# Lab notebook: fitting a nanobody to a small heat shock protein domain

The target is an SHSP domain-containing protein from Pyrodictiaceae. Small heat shock proteins are chaperones that help keep other proteins from aggregating. The site poses a mixed chemical problem. Strands and a nearby loop offer backbone groups that want hydrogen-bond partners, while valine, isoleucine, leucine, alanine and proline side chains want greasy cover. Arginine, glutamate and aspartate sit among them, so a binder must satisfy polarity and charge without giving up close packing.

Structures and outcomes alike are computed here; no experiment has tested them.

Target sequence: MSVYEDIRRRLERLRERIVREIDQAFSEMEEVMRLSWSPDGSIQPLYTMYEYPDRYIVLVDLAAADTSSLEVKATETRLVIEARLEREVSFSDLYGTSLGRSVTFRHYRHELPLPPDADPSAISVRVRPNKIVEIIIPKRRQ

Starting nanobody: QVQLVESGGGLVQPGRSLRLSCAASGYLLRYSYTAWYRQAPGKQRELVASINNNGDINYADSVKGRFTISRDNGKNTVYLQMNSLKPEDTAVYYCNVVGTDYWGQGTQVTVSS

Residues are numbered sequentially along each chain, not by an antibody scheme. In the starting model, the first binding loop (CDR1) does much of the work. Binder Gly26, Leu28 and Tyr33 make backbone-to-backbone hydrogen bonds with target Val127, Val125 and Ile123. In CDR2, the side chains of binder Asn52 and Asn53 bond to the backbone of the target's 120–123 loop. From CDR3, Tyr102 hydrogen-bonds to target Arg126.

## Round 1: Tyr27→Phe/Tyr33→Glu

This pair of CDR1 swaps was predicted to be harmful, and the working design stayed as it was. Tyr27 had lain against target Ser124, Val125 and Arg126; Tyr33 had covered Ala122 and shared a backbone hydrogen bond with Ile123. The model could not place either replacement reliably. Phe27 lacks tyrosine's hydroxyl and Glu33 puts a charge beside an alanine, so either may have hurt; the pair doesn't say which.

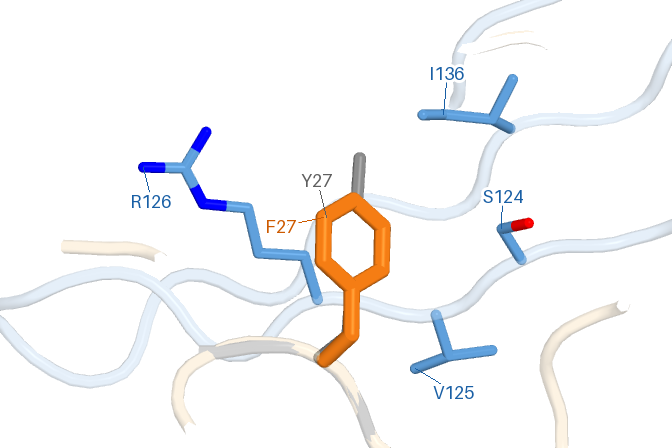
Tyr27→Phe near target Ser124, Val125, Arg126 and Ile136, with the old side chain gray, the new one orange and the target blue. Each close-up shows one of several predicted models, with close polar atoms joined by dashes; only those that persist from model to model count as bonds in the text.

## Round 2: Val98→Pro

Predicted affinity decreased with this CDR3 swap, which was not kept. Val98 had only grazed target Ser124, and Pro98 made no lasting contact at all. The losses that stand out were at neighbors: Tyr27 no longer touched target Val125, and Tyr102 lost its hydrogen bond to Arg126. Proline restricts the backbone, which may have disturbed the loop in this setting.

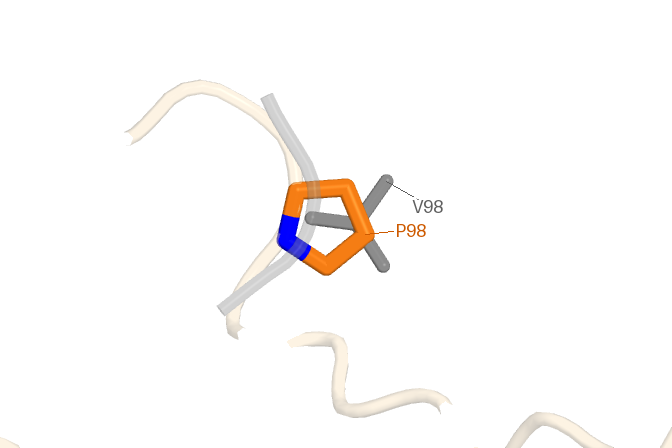
Val98→Pro in close-up, with no target residue near enough to be drawn.

## Round 3: Leu28→Tyr

The swap was predicted to be very harmful, so Leu28 remained. This CDR1 residue had rested against target Val127 while its backbone bonded to that of Val125. No trustworthy position emerged for Tyr28. A plausible reason is size and polarity: tyrosine is bulkier than leucine and brings a hydroxyl to a spot where a purely greasy side chain had sat against valine.

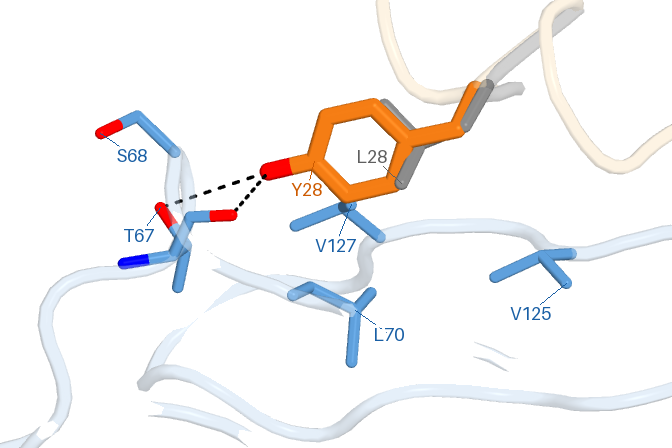
Leu28→Tyr beside target Thr67, Ser68, Leu70, Val125 and Val127.

## Round 4: Asn54→His/Gly99→Met

Predicted affinity increased greatly, and both swaps entered the working design. In CDR2, Asn54 had made only marginal contact; the His54 side chain hydrogen-bonded to the backbone of target Ala74 and lay against Ser121. In CDR3, Gly99 had touched nothing steadily, whereas Met99 covered target Asp54, Arg55 and Pro138, and its backbone bonded to Arg55. Tyr33 also gained a backbone hydrogen bond to Ser124. Both new side chains filled underused positions, which probably helped, though their shares can't be separated.

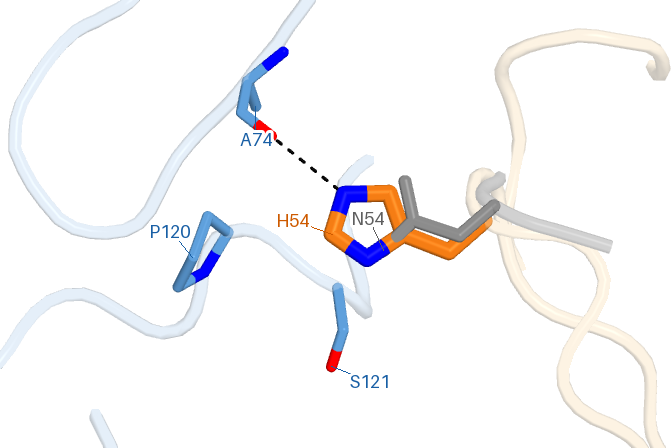
Asn54→His with target Ala74, Pro120 and Ser121.

## Round 5: Asn52→Leu/Asn53→Leu

These two CDR2 swaps were predicted to be severely harmful together, and neither was carried forward. Asn52 had bonded through its side chain to the backbone of target Ser121. Asn53 had done the same with Pro120, Ala122 and Ile123, besides a backbone-to-backbone bond with Ser121. The leucines had no dependable placement. Leucine's side chain cannot hydrogen-bond, so the loop's polar backbone was likely left unsatisfied.

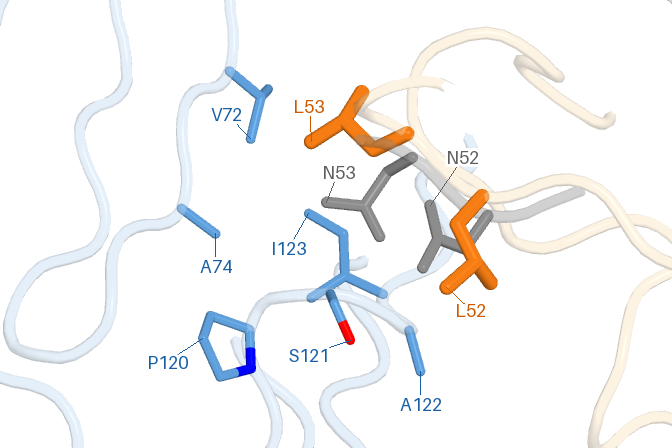
Asn53→Leu and Asn52→Leu, laid onto the earlier pose, near target Val72, Ala74, Pro120, Ser121, Ala122 and Ile123.

## Round 6: Tyr31→Leu/Tyr33→Lys/Val98→Pro

Predicted affinity increased, and all three swaps joined the working design. In CDR1, Leu31 kept the contacts with target Val72 and Val125 and exchanged Glu71 for Leu70. Lys33 held on to Ala122 and the backbone bond with Ile123, but lost the one to Ser124. Pro98 still had no steady contact of its own. Meanwhile, binder Arg30 gained a salt bridge with target Glu71 and side-chain hydrogen bonds to the backbone of Ser68 and Leu70. That new polar network is the likeliest source of the gain, though no single swap can be credited. Val98→Pro had looked harmful alone in an earlier background.

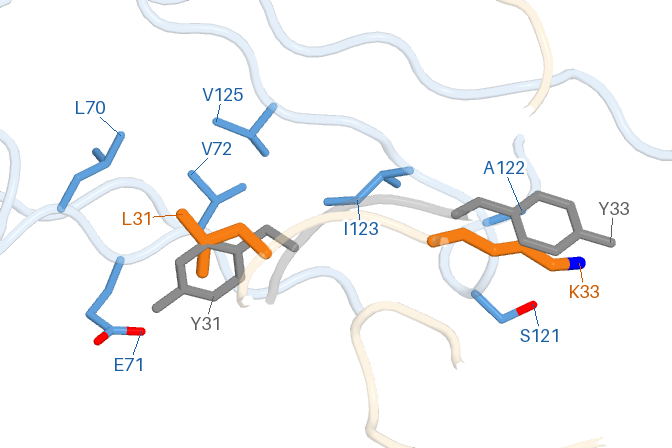
Tyr31→Leu and Tyr33→Lys around target Leu70, Glu71, Val72, Ser121, Ala122, Ile123 and Val125.

## Round 7: Asn53→Thr

On its own, this CDR2 swap was predicted to be very harmful, and Asn53 was retained. Asparagine's side chain had bonded to the backbone of target Pro120, Ala122 and Ile123 while pressing against Ser121 and Ile123. Thr53 kept only faint contact with the loop. Threonine is polar but shorter and has no amide, so polarity alone seems not to be enough here.

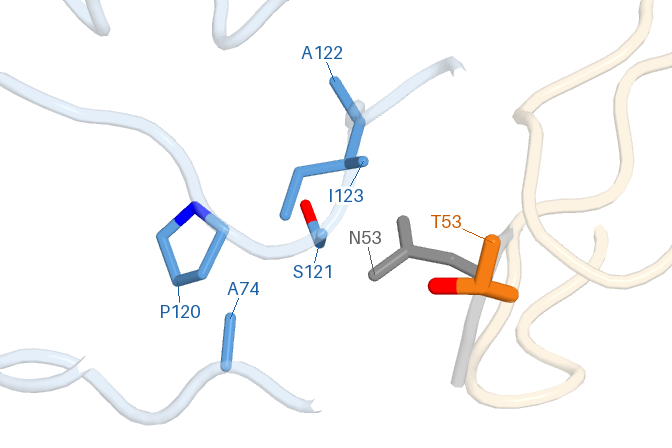
Asn53→Thr facing target Ala74, Pro120, Ser121, Ala122 and Ile123.

## Round 8: Ser32→Pro/Tyr102→Leu

Predicted affinity dropped sharply, and the working design was unchanged. In CDR1, Ser32 had touched target Ser124 and hydrogen-bonded through its side chain to the backbone of Val125; in CDR3, Tyr102 had bonded to Arg126. Neither replacement could be positioned with confidence. Proline and leucine side chains cannot make such hydrogen bonds, which may explain the fall, but the two losses are not separable.

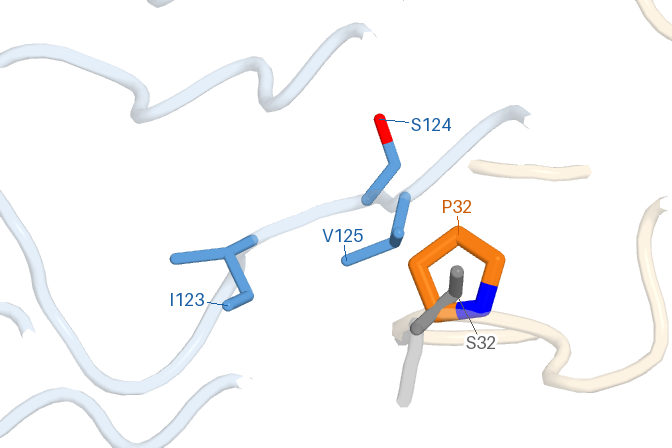
Ser32→Pro, laid onto the earlier pose, beside target Ile123, Ser124 and Val125.

## Round 9: Arg30→Gln/Asn53→Ala

The combination was predicted to be strongly harmful and went no further. Arg30 had held target Glu71 by a salt bridge and the backbone of Ser68 and Leu70 by hydrogen bonds; Asn53 had held the 120–123 loop. The model settled on no clear arrangement for the new residues. Glutamine carries no positive charge and alanine has no amide, so both anchors were probably weakened. Asn53→Thr had already proved costly alone, so the harm from Arg30→Gln remains uncertain.

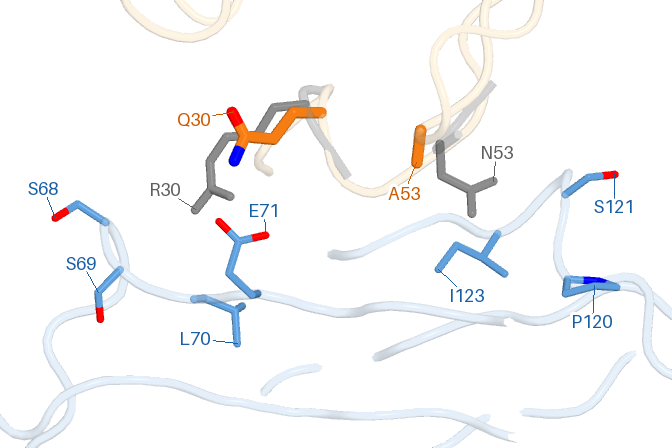
Arg30→Gln and Asn53→Ala, laid onto the earlier pose, near target Ser68, Ser69, Leu70, Glu71, Pro120, Ser121 and Ile123.

## Round 10: Met99→Tyr

This CDR3 swap was predicted to be very harmful, and Met99 stayed. Methionine had covered target Asp54, Arg55 and Pro138, with a backbone hydrogen bond to Arg55; Tyr99 kept only Pro138. Asn53 also lost its bonds to the backbone of Pro120 and Ala122, as well as its contact with Ser121. The flexible methionine may simply fit this patch better than a rigid aromatic ring.

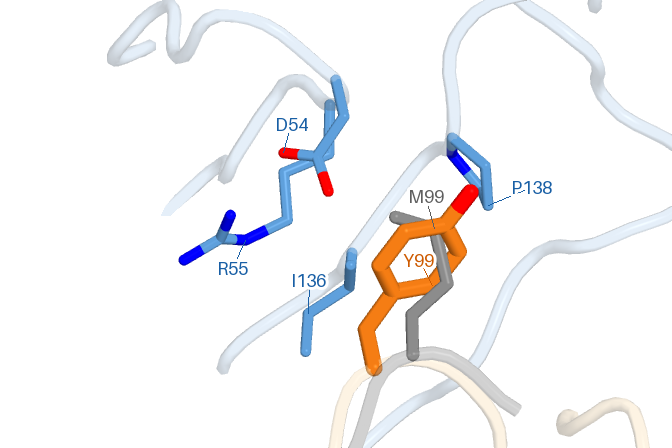
Met99→Tyr with target Asp54, Arg55, Ile136 and Pro138.

## Round 11: Ser32→Asp

Tested alone, the swap brought a large decrease in predicted affinity, and Ser32 was kept. The serine had sat against target Ser124 and bonded through its side chain to the backbone of Val125. Asp32 found no convincing place. Aspartate is larger and negatively charged, and this close-fitting spot may tolerate neither change.

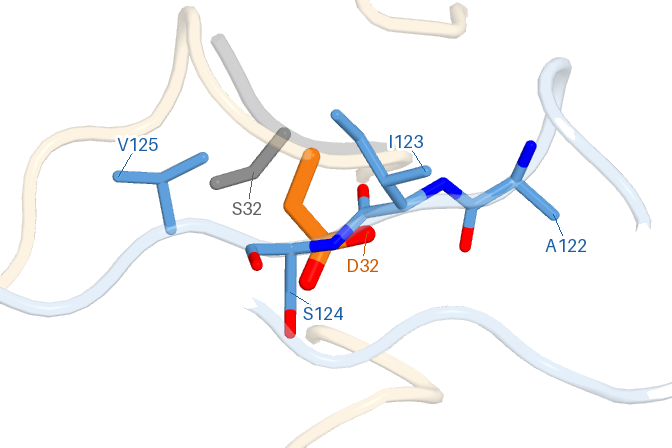
Ser32→Asp, laid onto the earlier pose, near target Ala122, Ile123, Ser124 and Val125.

## Round 12: Thr100→Asp

Predicted affinity increased, and this CDR3 swap was carried forward. Neither Thr100 nor Asp100 had a steady contact with the target. The changes appeared around it: Val97 now met target Ser124, Pro98 met Ala122, and Met99 added Ile136, while Tyr102 lost its hydrogen bond to Arg126. Asp100 may favor a better loop arrangement, but the contacts don't show how.

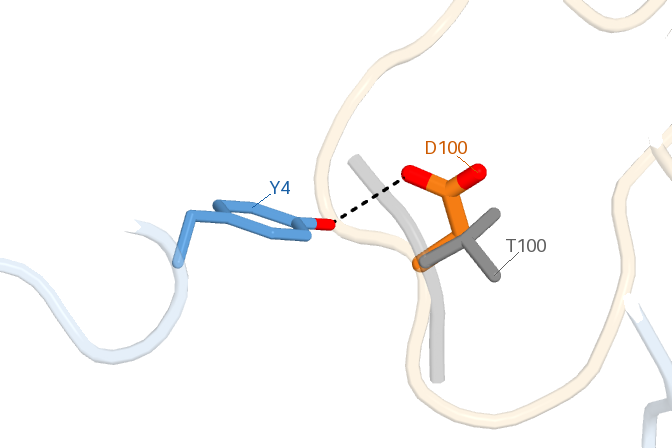
Thr100→Asp in close-up, with target Tyr4 drawn.

## Round 13: Gly26→Gln/Asn53→Glu/Asp100→Thr

Taken together, these swaps were predicted to be very harmful, and all were dropped. Gly26 had shared a backbone hydrogen bond with target Val127, and Asn53 had held the 120–123 loop; Asp100 had no steady contact to lose. None of the new residues was placed reliably. Glutamate replaces asparagine's neutral amide with a negative charge, a likely problem, but the round can't apportion the damage.

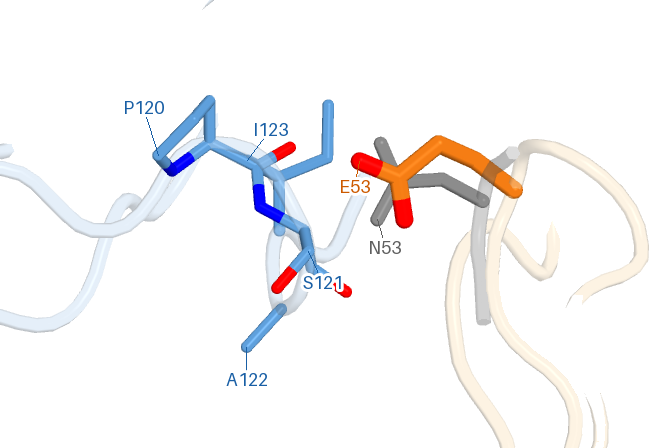
Asn53→Glu, laid onto the earlier pose, facing target Pro120, Ser121, Ala122 and Ile123.

## Round 14: Gly26→Leu/Tyr27→Phe/Pro98→Arg

Predicted affinity fell steeply, leaving the working design intact. Gly26 had bonded to the backbone of target Val127, Tyr27 had lain against Ser124 and Arg126, and Pro98 had touched Ala122. The model offered no firm placement for their replacements. Arg98 would bring bulk and charge to a small greasy contact, one possible cause among three.

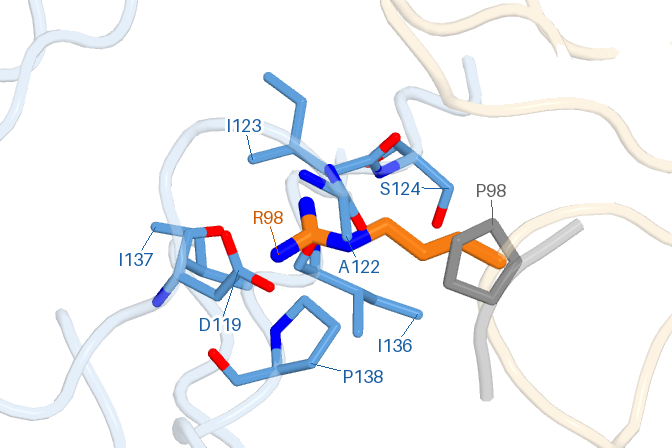
Pro98→Arg, laid onto the earlier pose, near target Asp119, Ala122, Ile123, Ser124, Ile136, Ile137 and Pro138.

## Round 15: Lys33→Glu/His54→Asp/Pro98→Val

This trio was predicted to be highly harmful, and none of it was adopted. Lys33 had covered target Ala122 and bonded by backbone to Ile123; His54 had bonded to the backbone of Ala74 and touched Ser121; Pro98 had met Ala122. No replacement settled convincingly. Two of the swaps add negative charge, which may suit this surface poorly, but their effects remain entangled.

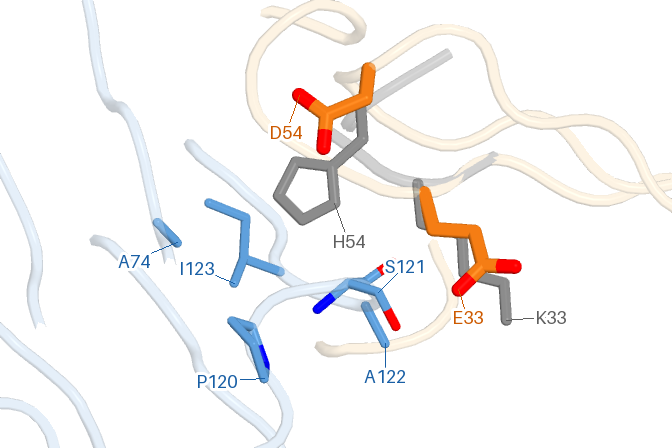
His54→Asp and Lys33→Glu, laid onto the earlier pose, with target Ala74, Pro120, Ser121, Ala122 and Ile123.

## The design that came out ahead

The best design is the one from the Thr100→Asp round. It differs from the start by Tyr31→Leu, Tyr33→Lys, Asn54→His, Val98→Pro, Gly99→Met and Thr100→Asp, and its predicted affinity is far higher.

Final nanobody: QVQLVESGGGLVQPGRSLRLSCAASGYLLRLSKTAWYRQAPGKQRELVASINNHGDINYADSVKGRFTISRDNGKNTVYLQMNSLKPEDTAVYYCNVPMDDYWGQGTQVTVSS

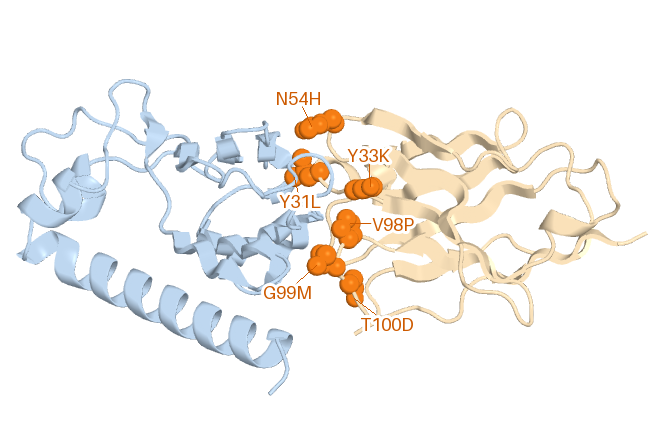
The whole final complex, with the target pale blue, the binder pale orange and the side chains that differ from the start shown as orange spheres.

## What this target wants from a binder

The predictions favor an amide at position 53 above all. Asn53 reaches the backbone of the target's 120–123 loop, and threonine alone was very costly there; leucine, alanine and glutamate also failed, though always in company. Asn52 supports the same loop, but was tested only alongside Asn53.

In CDR1, they favor a small, neutral serine at 32 and leucine rather than tyrosine at 28. Arg30 pairs sensibly with target Glu71, although its replacement was never isolated. Leu31 and Lys33 belong to a successful combination, while glutamate at 33 appeared only in failing ones. Gly26 and Tyr27 are best left alone for now, on similarly mixed evidence.

In CDR3, a flexible, greasy methionine at 99 is favored over tyrosine for the patch around target Arg55 and Pro138. Asp100 helps without a contact that explains it, and Pro98 seems to depend on its surroundings. Tyr102 may matter less than it first appears, since the best design lacks its bond to Arg126. His54 is a promising partner for the Ala74 backbone.

What to avoid, then, is trading the loop-binding amide for another group, crowding or charging Ser32, and putting rigid bulk at 99.